Side-chain swaps in a minibinder against the molybdopterin synthase sulfur carrier subunit

Target, the bacterial molybdopterin synthase sulfur carrier subunit: MKLNVLLFGVTKEIIGESPQQIEIQGETVKDLRDHLLNNYSKLSGLNSLMIAVNNEYAENDLQLKESDEIALIPPVSGG

Starting minibinder, 72 residues: SNAALRAAFQFVDAAKRHPDKFSFEFNEAAFDRFLRENGIDFIYKRATEDERDLMRLFHGIAVNIVKKLKAQ

Predicted complex (target, then binder):
């Protein structure tokens, strides 16, 4: 499925311009998270990578739609 | 530092602590009022466009938190 993902802060430096079209195999937030970590190894260096879907924090089991508004939220203390 | 991100979290903190005082509307007037009332308007004015978009996202998250709390 093809997703449109908003990127902020360090996630733009690691992944690219925002918004970014990201194609995944799967349908859940966990599938998106795994895809990102597998393809962008520098993301594993962050203390946390929060994902918001349609202005809500998203749990890993949430099912995604291609129409969803997805955002990657960088950690607050990035030191 | 992450001053804009920390200011963005104030929206979520306010929604959790004082849901009865938080606006249910996701609009610019409610957003601007929150910035002024919490003394973070200067952070928003100095933020990059990217950081401003993040603060607006957190406003939306906070509004949805209040809607869920009131639906219980």
């Amino acid at each position: 499925m093809k997703l449109n993902v908003l990127l902020f802060g360090v996630t733009k430096e690691i992944i690219g311009e925002s918004p970014q079209q990201i194609e995944i195999q799967g349908e859940t937030v966990k599938d998106l998270r795994d895809h990102l970590l597998n393809n962008y190894s520098k993301l594993s260096g962050l203390n946390s990578l929060m994902i918001a879907v349609n202005n809500e924090y998203a749990e890993n089991d949430l099912q995604l739609k291609e129409s969803d508004e997805i955002a990657l939220i960088p950690p607050v203390s990035g030191g | 530092s992450n001053a804009a991100l920390r200011a963005a979290f104030q929206f979520v903190d306010a929604a959790k602590r004082h849901p009865d005082k938080f606006s249910f509307e996701f609009n610019e007037a409610a957003f601007d009022r929150f910035l002024r009332e919490n003394g973070i308007d200067f952070i928003y004015k100095r933020a990059t466009e990217d950081e401003r978009d993040l603060m607006r996202l957190f406003h939306g998250i906070a509004v949805n938190i209040v809607k869920k709390l009131k639906a219980q």

The site combined target strand residues Met50, Ala52, Ala71 and Ile73 with loop residues Phe8, Asn54 through Tyr57 and Pro74 through Ser77, plus helical Lys12. The binder's helix 1 lay against target Val76, while helix 3 crossed target Phe8, Ile73 and Asn55, between salt bridges to target Lys12 and Glu56.

All structures and effects on binding were estimated by modeling, and none was tested experimentally. Each design was made from, and compared with, the best so far, called the reference. Below, residues belong to the binder unless assigned to the target.

Design 1. Phe9, in helix 1 against target Val76, was changed to Tyr, and Gly60, in helix 3 grazing target Asn55, to Lys. Predicted affinity increased greatly, and this became the reference. Tyr9 kept the old contact, Lys60 lay along target Asn55, and Leu5 reached target Pro74. Lysine supplied a side chain and generally suits helices better than glycine, while tyrosine added a hydroxyl; either could have helped.

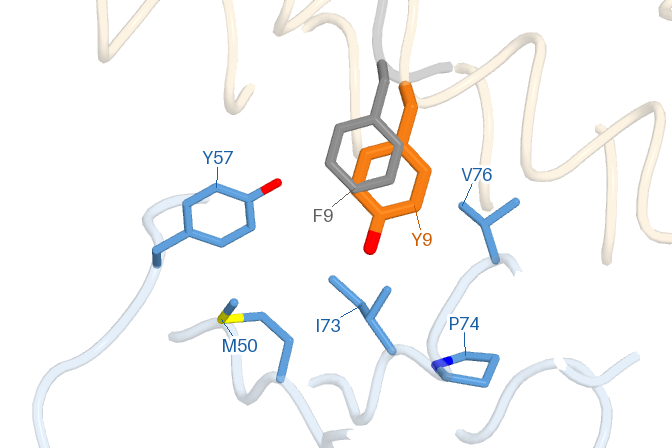
Phe9 to Tyr near target Ile73, Pro74 and Val76, with the old side chain gray, the new one orange and target residues blue. Throughout, dashed lines are the polar contacts of just the one model drawn; the discussion ignores those that don't recur across predictions.

Design 2. Helix 3 received Leu54 to Phe and Asn64 to Gln. The leucine had touched target Phe8; the asparagine had contacted target Glu56 and hydrogen-bonded to the backbone of target Asn55. Computed binding went down. Phe54 additionally reached target Ile73 and Pro74, but Gln64 lacked the hydrogen bond, Leu5 left target Pro74, and Leu57 left target Asn55. The larger side chains may have disturbed the fit.

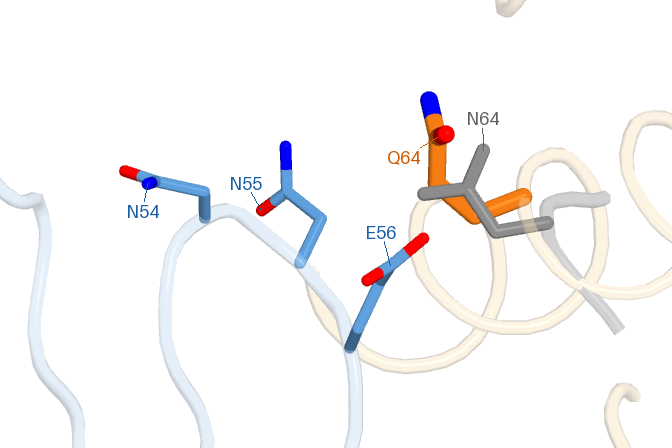
Asn64 to Gln beside target Asn54, Asn55 and Glu56.

Design 3. In helix 1, Asn2 was swapped to Ser and Val12 to Phe. The former had only brushed target Val76 and Gly78, the latter target Tyr57. The design scored below the reference. Phe12 met target Met50, while Ser2 had no stable contact. Any benefit of the new ring was apparently outweighed.

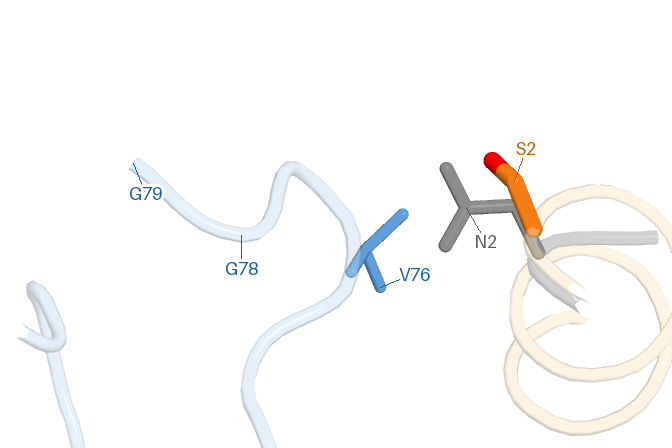
Asn2 to Ser near target Val76, Gly78 and Gly79.

Design 4. Arg6, in helix 1 against target Val76, went to Leu, and Ile61, in helix 3 against target Asn55 and Tyr57, to Tyr. The predicted effect was strongly negative. The binder could not be placed reliably, leaving no contacts to interpret. Crowding by tyrosine at position 61 was one possibility.

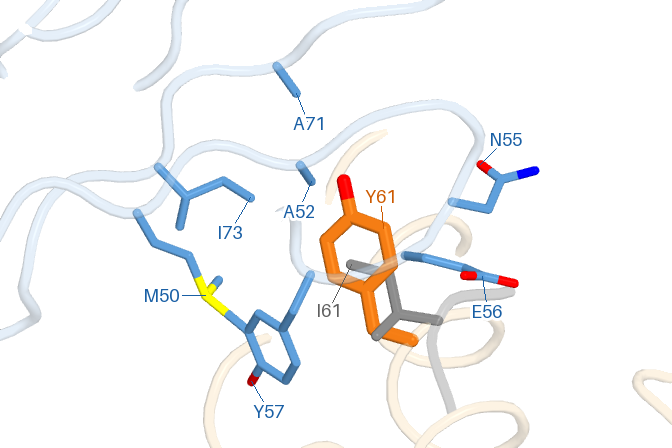
Ile61 to Tyr with target Met50, Ala52, Asn55 and Tyr57.

Design 5. Leu57, in helix 3 touching target Phe8 and Asn55, was changed to Tyr, and Asn64, hydrogen-bonded to target Asn55, to Gln. Predicted affinity decreased sharply. The tyrosine also reached target Ala52, Ala71 and Ile73, yet Gln64 again lacked the backbone bond. An overlong amide, a hydroxyl among nonpolar groups, or both could have been responsible.

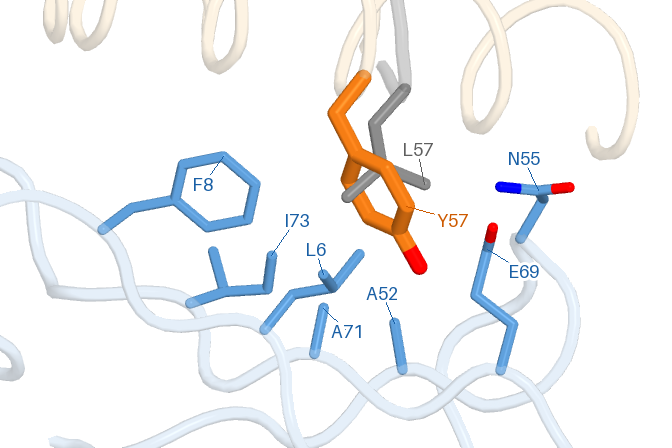
Binder Leu57 to Tyr among target Phe8, Ala52, Asn55, Ala71 and Ile73.

Design 6. The swaps were Leu54 to Ile and Leu57 to Phe. Both leucines had rested against target Phe8, and Leu57 also against target Asn55. This design scored far below the reference. Its placement on the target was uncertain. Since both replacements were hydrophobic, shape was the likelier problem: isoleucine branches near the backbone, and phenylalanine is broad and rigid.

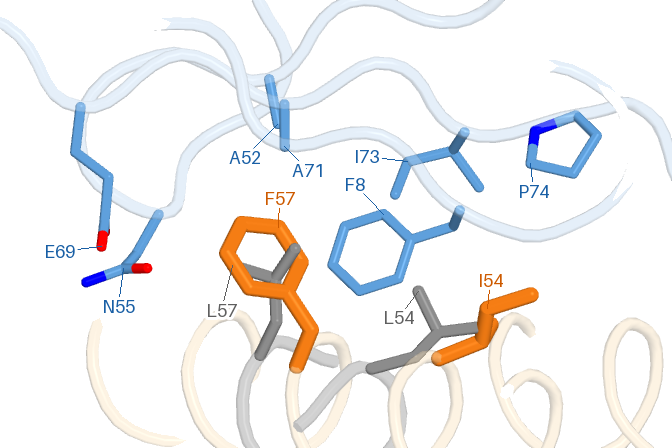
Leu54 to Ile and Leu57 to Phe near target Phe8, Asn55 and Ile73.

Design 7. Phe31 in helix 2 was swapped to Leu, and loop residue Ile43 to Ser; neither had made lasting contact with the target. Computed binding went up, making this the reference. The new residues also stayed off the interface, but Tyr9 gained target Ile73, while Leu5 lost target Val76 and Leu57 lost target Asn55. The binder's helices may have settled differently, though the contacts did not clearly explain the gain.

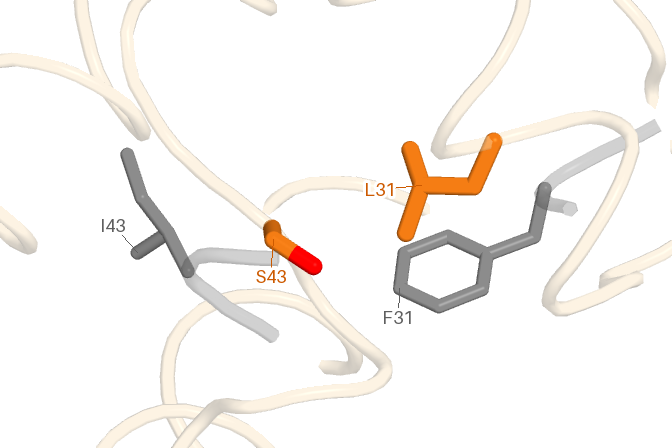
Phe31 to Leu and Ile43 to Ser, with no target residue near enough to draw.

Design 8. Thr48, in a loop off the interface, went to Ser, and Asp53, in helix 3 skimming target Phe8, to Gln. Predicted affinity was essentially unchanged, so design 7 remained the reference. Gln53 made fuller contact with target Phe8, but a polar amide beside that ring apparently added little.

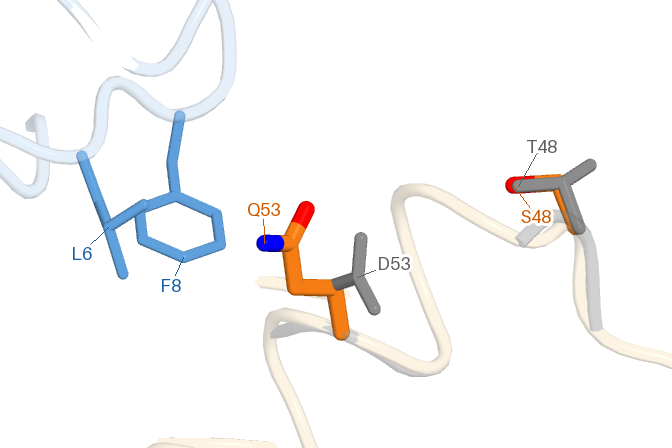
Asp53 to Gln and Thr48 to Ser, with target Leu6 and Phe8.

Design 9. Ser23, a loop residue without a target partner, was changed to Asn, and Asp53, at the fringe of target Phe8, again to Gln. The design scored about level with the reference and was not kept. Gln53 once more leaned on the ring, reinforcing the inference that this contact was dispensable.

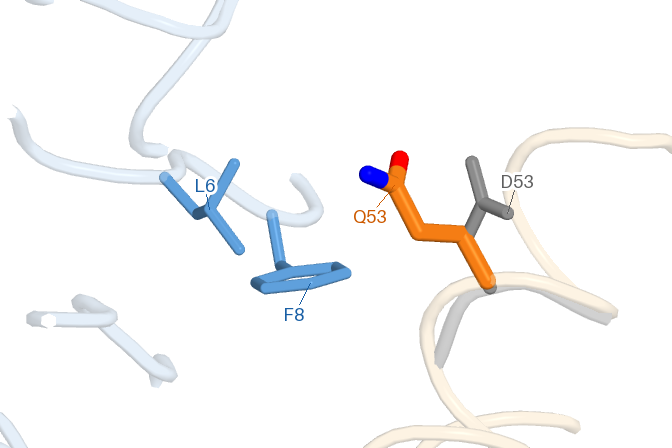
Asp53 to Gln beside target Leu6 and Phe8.

Design 10. Thr48 to Ser, off the interface, accompanied Lys60 to Gly, which removed the side chain lying along target Asn55. The predicted effect was negative. Gly60 scarcely reached that asparagine, although Leu5 gained target Val76 and Leu57 target Ala71. Because Ser48 had appeared harmless in design 8, losing the lysine's contact or its support of the helix was the likely cause.

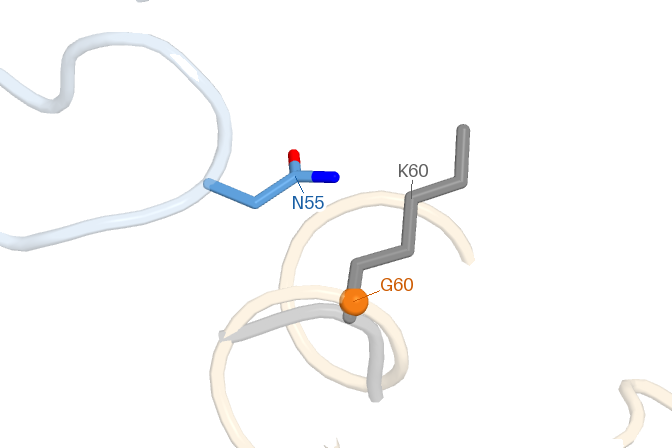
Lys60 to Gly next to target Asn55.

Design 11. Arg6 and Tyr9 were both swapped to Leu. Each had touched target Val76; in the reference, Tyr9 also met target Ile73 and hydrogen-bonded to the backbone of target Pro74. Computed binding went down steeply. Leu6 preserved its contact, whereas Leu9 only grazed target Met50, Tyr57 and Val76. Loss of the ring and its hydrogen bond was a plausible cause, though losing Arg6 could also have mattered.

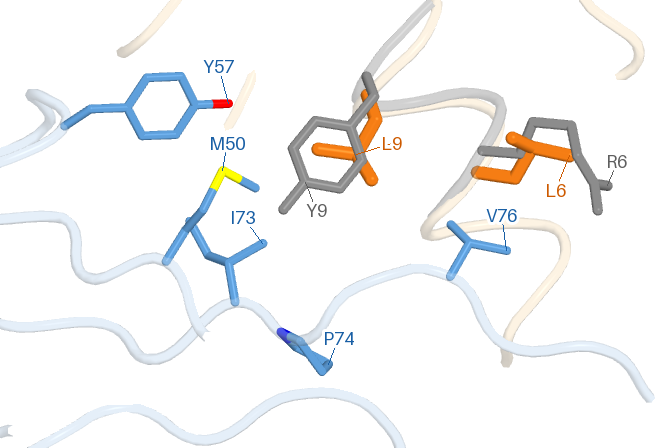
Tyr9 to Leu and Arg6 to Leu near target Ile73, Pro74 and Val76.

Design 12. Asp50, which formed a salt bridge from helix 3 to target Lys12, went to Glu, and the noncontacting Thr48 to Ser. The predicted effect was neutral, and the reference stood. Glu50 retained the bridge, probably because the flexible lysine could accommodate either length of acid.

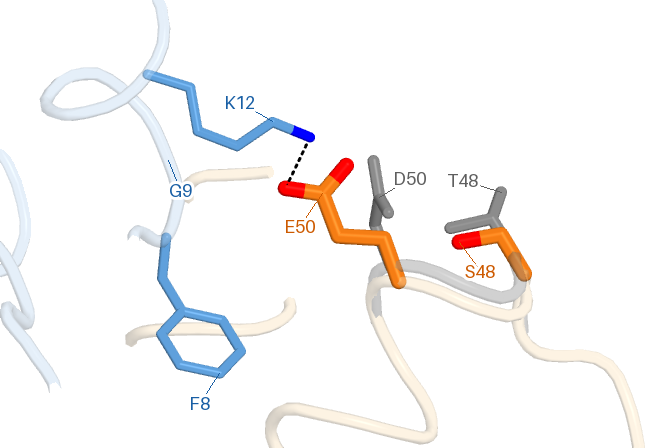
Asp50 to Glu and Thr48 to Ser, with target Phe8, Gly9 and Lys12.

Design 13. Val12, lightly touching target Tyr57, was changed to Leu, and Leu57, now against target Phe8 and Ile73, to Met. Predicted affinity decreased. Leu12 engaged target Tyr57 and Leu5 regained target Val76, while Met57 kept target Phe8 but traded target Ile73 for Ala71. Flexible methionine may have fitted less snugly, or extra bulk at position 12 may have been unwelcome.

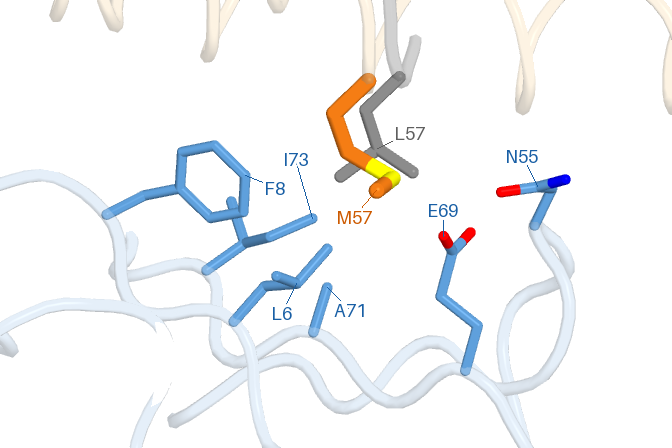
Leu57 to Met among target Phe8, Ala71 and Ile73.

Design 14. Leu5 to Lys in helix 1 was paired with Phe58 to Trp in helix 3. The old residues had contacted target Pro74 and Ile73, respectively. The design scored far below the reference, and modeling yielded no trustworthy arrangement of the complex. A charge beside a nonpolar proline or an oversized ring might each have disrupted it.

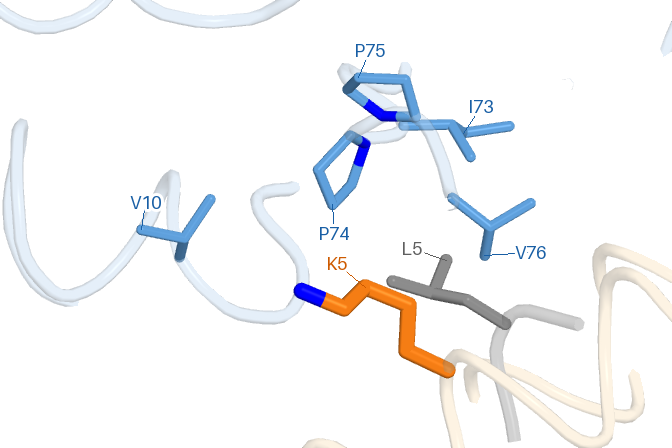
Leu5 to Lys near target Pro74, Pro75 and Val76.

Design 15. Two loop residues lacking stable target contacts were swapped, Lys21 to Leu and Thr48 to Ser. Computed binding held about steady, and neither swap was adopted. Both replacements stayed off the interface, which probably explained the tolerance.

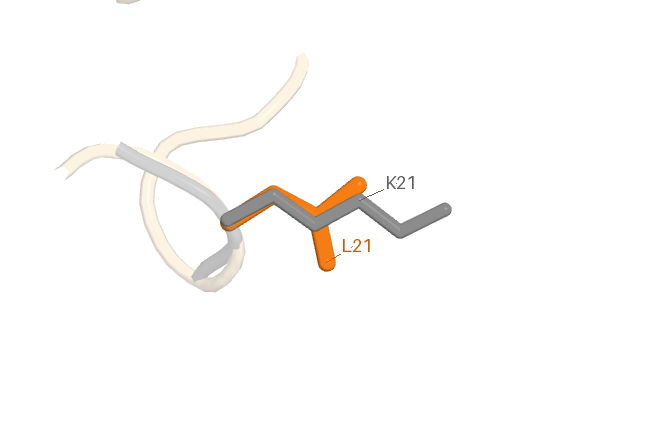
Lys21 to Leu, with no target residue within drawing distance.

Design 16. Leu5, against target Pro74, went to Val, and Leu54, against target Phe8, to Tyr. There was a large decrease in predicted affinity. Val5 touched target Pro74 and Val76, and Tyr54 target Phe8 and Pro74, but Leu57 lost target Ile73. The new ring may have displaced neighboring packing, though its effect could not be separated from valine's.

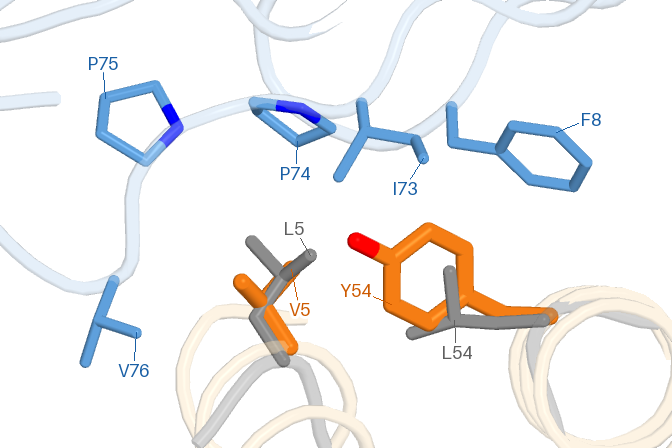
Leu5 to Val and Leu54 to Tyr around target Phe8, Ile73, Pro74 and Val76.

Design 17. Asn2 to Ser was combined with Leu57 to Met. In the reference, Asn2 touched target Val76 and hydrogen-bonded to the backbone of target Ser77, while Leu57 met target Phe8 and Ile73. Computed binding went far down. Met57 kept those contacts and added target Ala71, but Ser2 made only glancing contact. Serine was perhaps too short for the hydrogen bond, and methionine may have added its own cost.

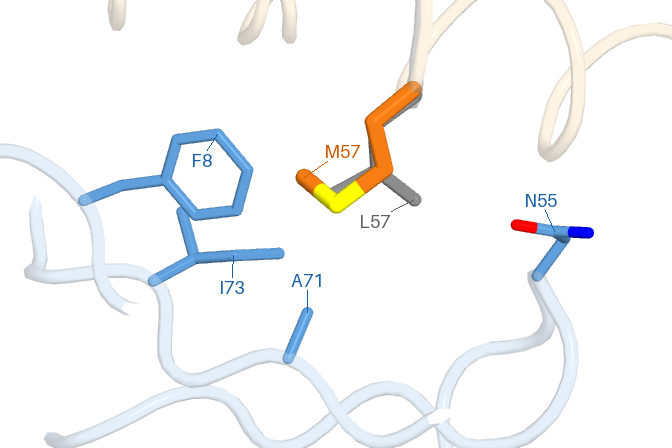
Leu57 to Met beside target Phe8, Asn55, Ala71 and Ile73.

Design 18. Tyr9, which engaged target Ile73, Pro74 and Val76, and Leu54, which touched target Phe8, were both changed to Val. The predicted effect was large and negative. Val54 retained its contact and Arg6 gained a hydrogen bond to the backbone of target Ser77, but Val9 hardly reached target Val76. Valine's short reach and poor suitability for helices probably contributed.

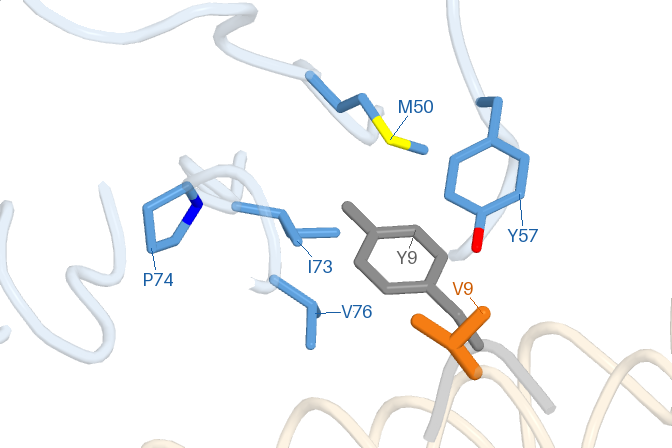
Tyr9 to Val near target Ile73, Pro74 and Val76.

Design 19. Leu54, beside target Phe8, was swapped to Phe, and Asn64, partner of target Asn55 and Glu56, to Val. Predicted affinity decreased greatly. Phe54 added target Ile73, Leu5 target Val76, and Leu57 target Ala71. Val64 still touched target Glu56, but its side chain could not hydrogen-bond. As in design 2, added contacts apparently failed to offset the missing bond, the bulk at position 54, or both.

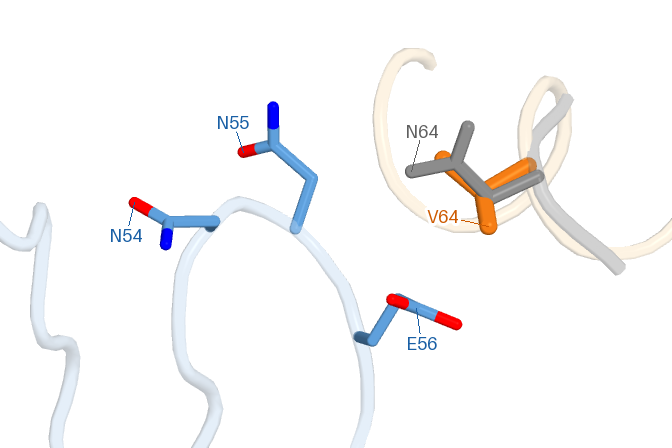
Asn64 to Val beside target Asn54, Asn55 and Glu56.

The best overall was design 7, which scored far above the start and had a confidently predicted interface. It carried Phe9 to Tyr, Phe31 to Leu, Ile43 to Ser and Gly60 to Lys.

Final sequence: SNAALRAAYQFVDAAKRHPDKFSFEFNEAALDRFLRENGIDFSYKRATEDERDLMRLFHKIAVNIVKKLKAQ

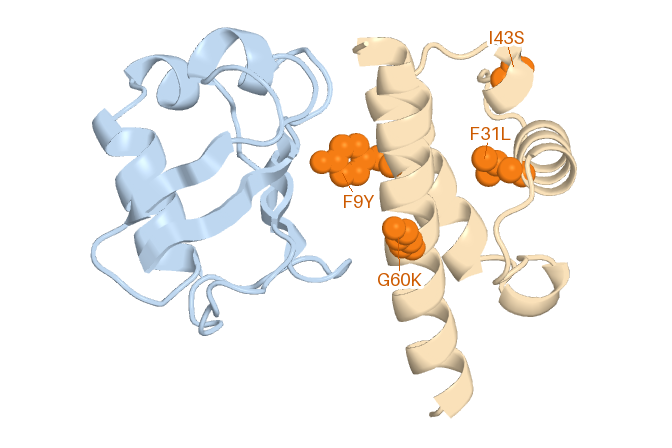
The whole final complex, with the target pale blue, the binder pale orange and side chains that differ from the start as orange spheres.

On helix 1, the predictions favored Tyr9, with its ring against target Ile73 and Val76 and a hydrogen bond to the backbone of target Pro74. Around it, Asn2 bonded to the backbone of target Ser77, Leu5 covered target Pro74, and Arg6 lay against target Val76.

On helix 3, they favored closely fitted hydrophobic residues: Leu54 and Leu57 at target Phe8, Phe58 at target Ile73, and Ile61 at target Asn55 and Tyr57. The preferred polar partners were Lys60 along target Asn55, Asn64 bonded to that residue's backbone, and either Asp or Glu at position 50 facing target Lys12. Lys68 formed a salt bridge with target Glu56 but was never varied. Off the interface, Leu31 and Ser43 were favored as a pair.

The predictions disfavored designs with aliphatic residues at position 9, Gly at 60, Ser at 2, Met at 57, replacements for Leu5, Arg6, Leu54 or Asn64, or larger side chains at 12, 57, 58 and 61, although paired swaps left individual blame uncertain. For this target, preserving fit and hydrogen bonds to the backbone appeared more valuable than simply adding contacts.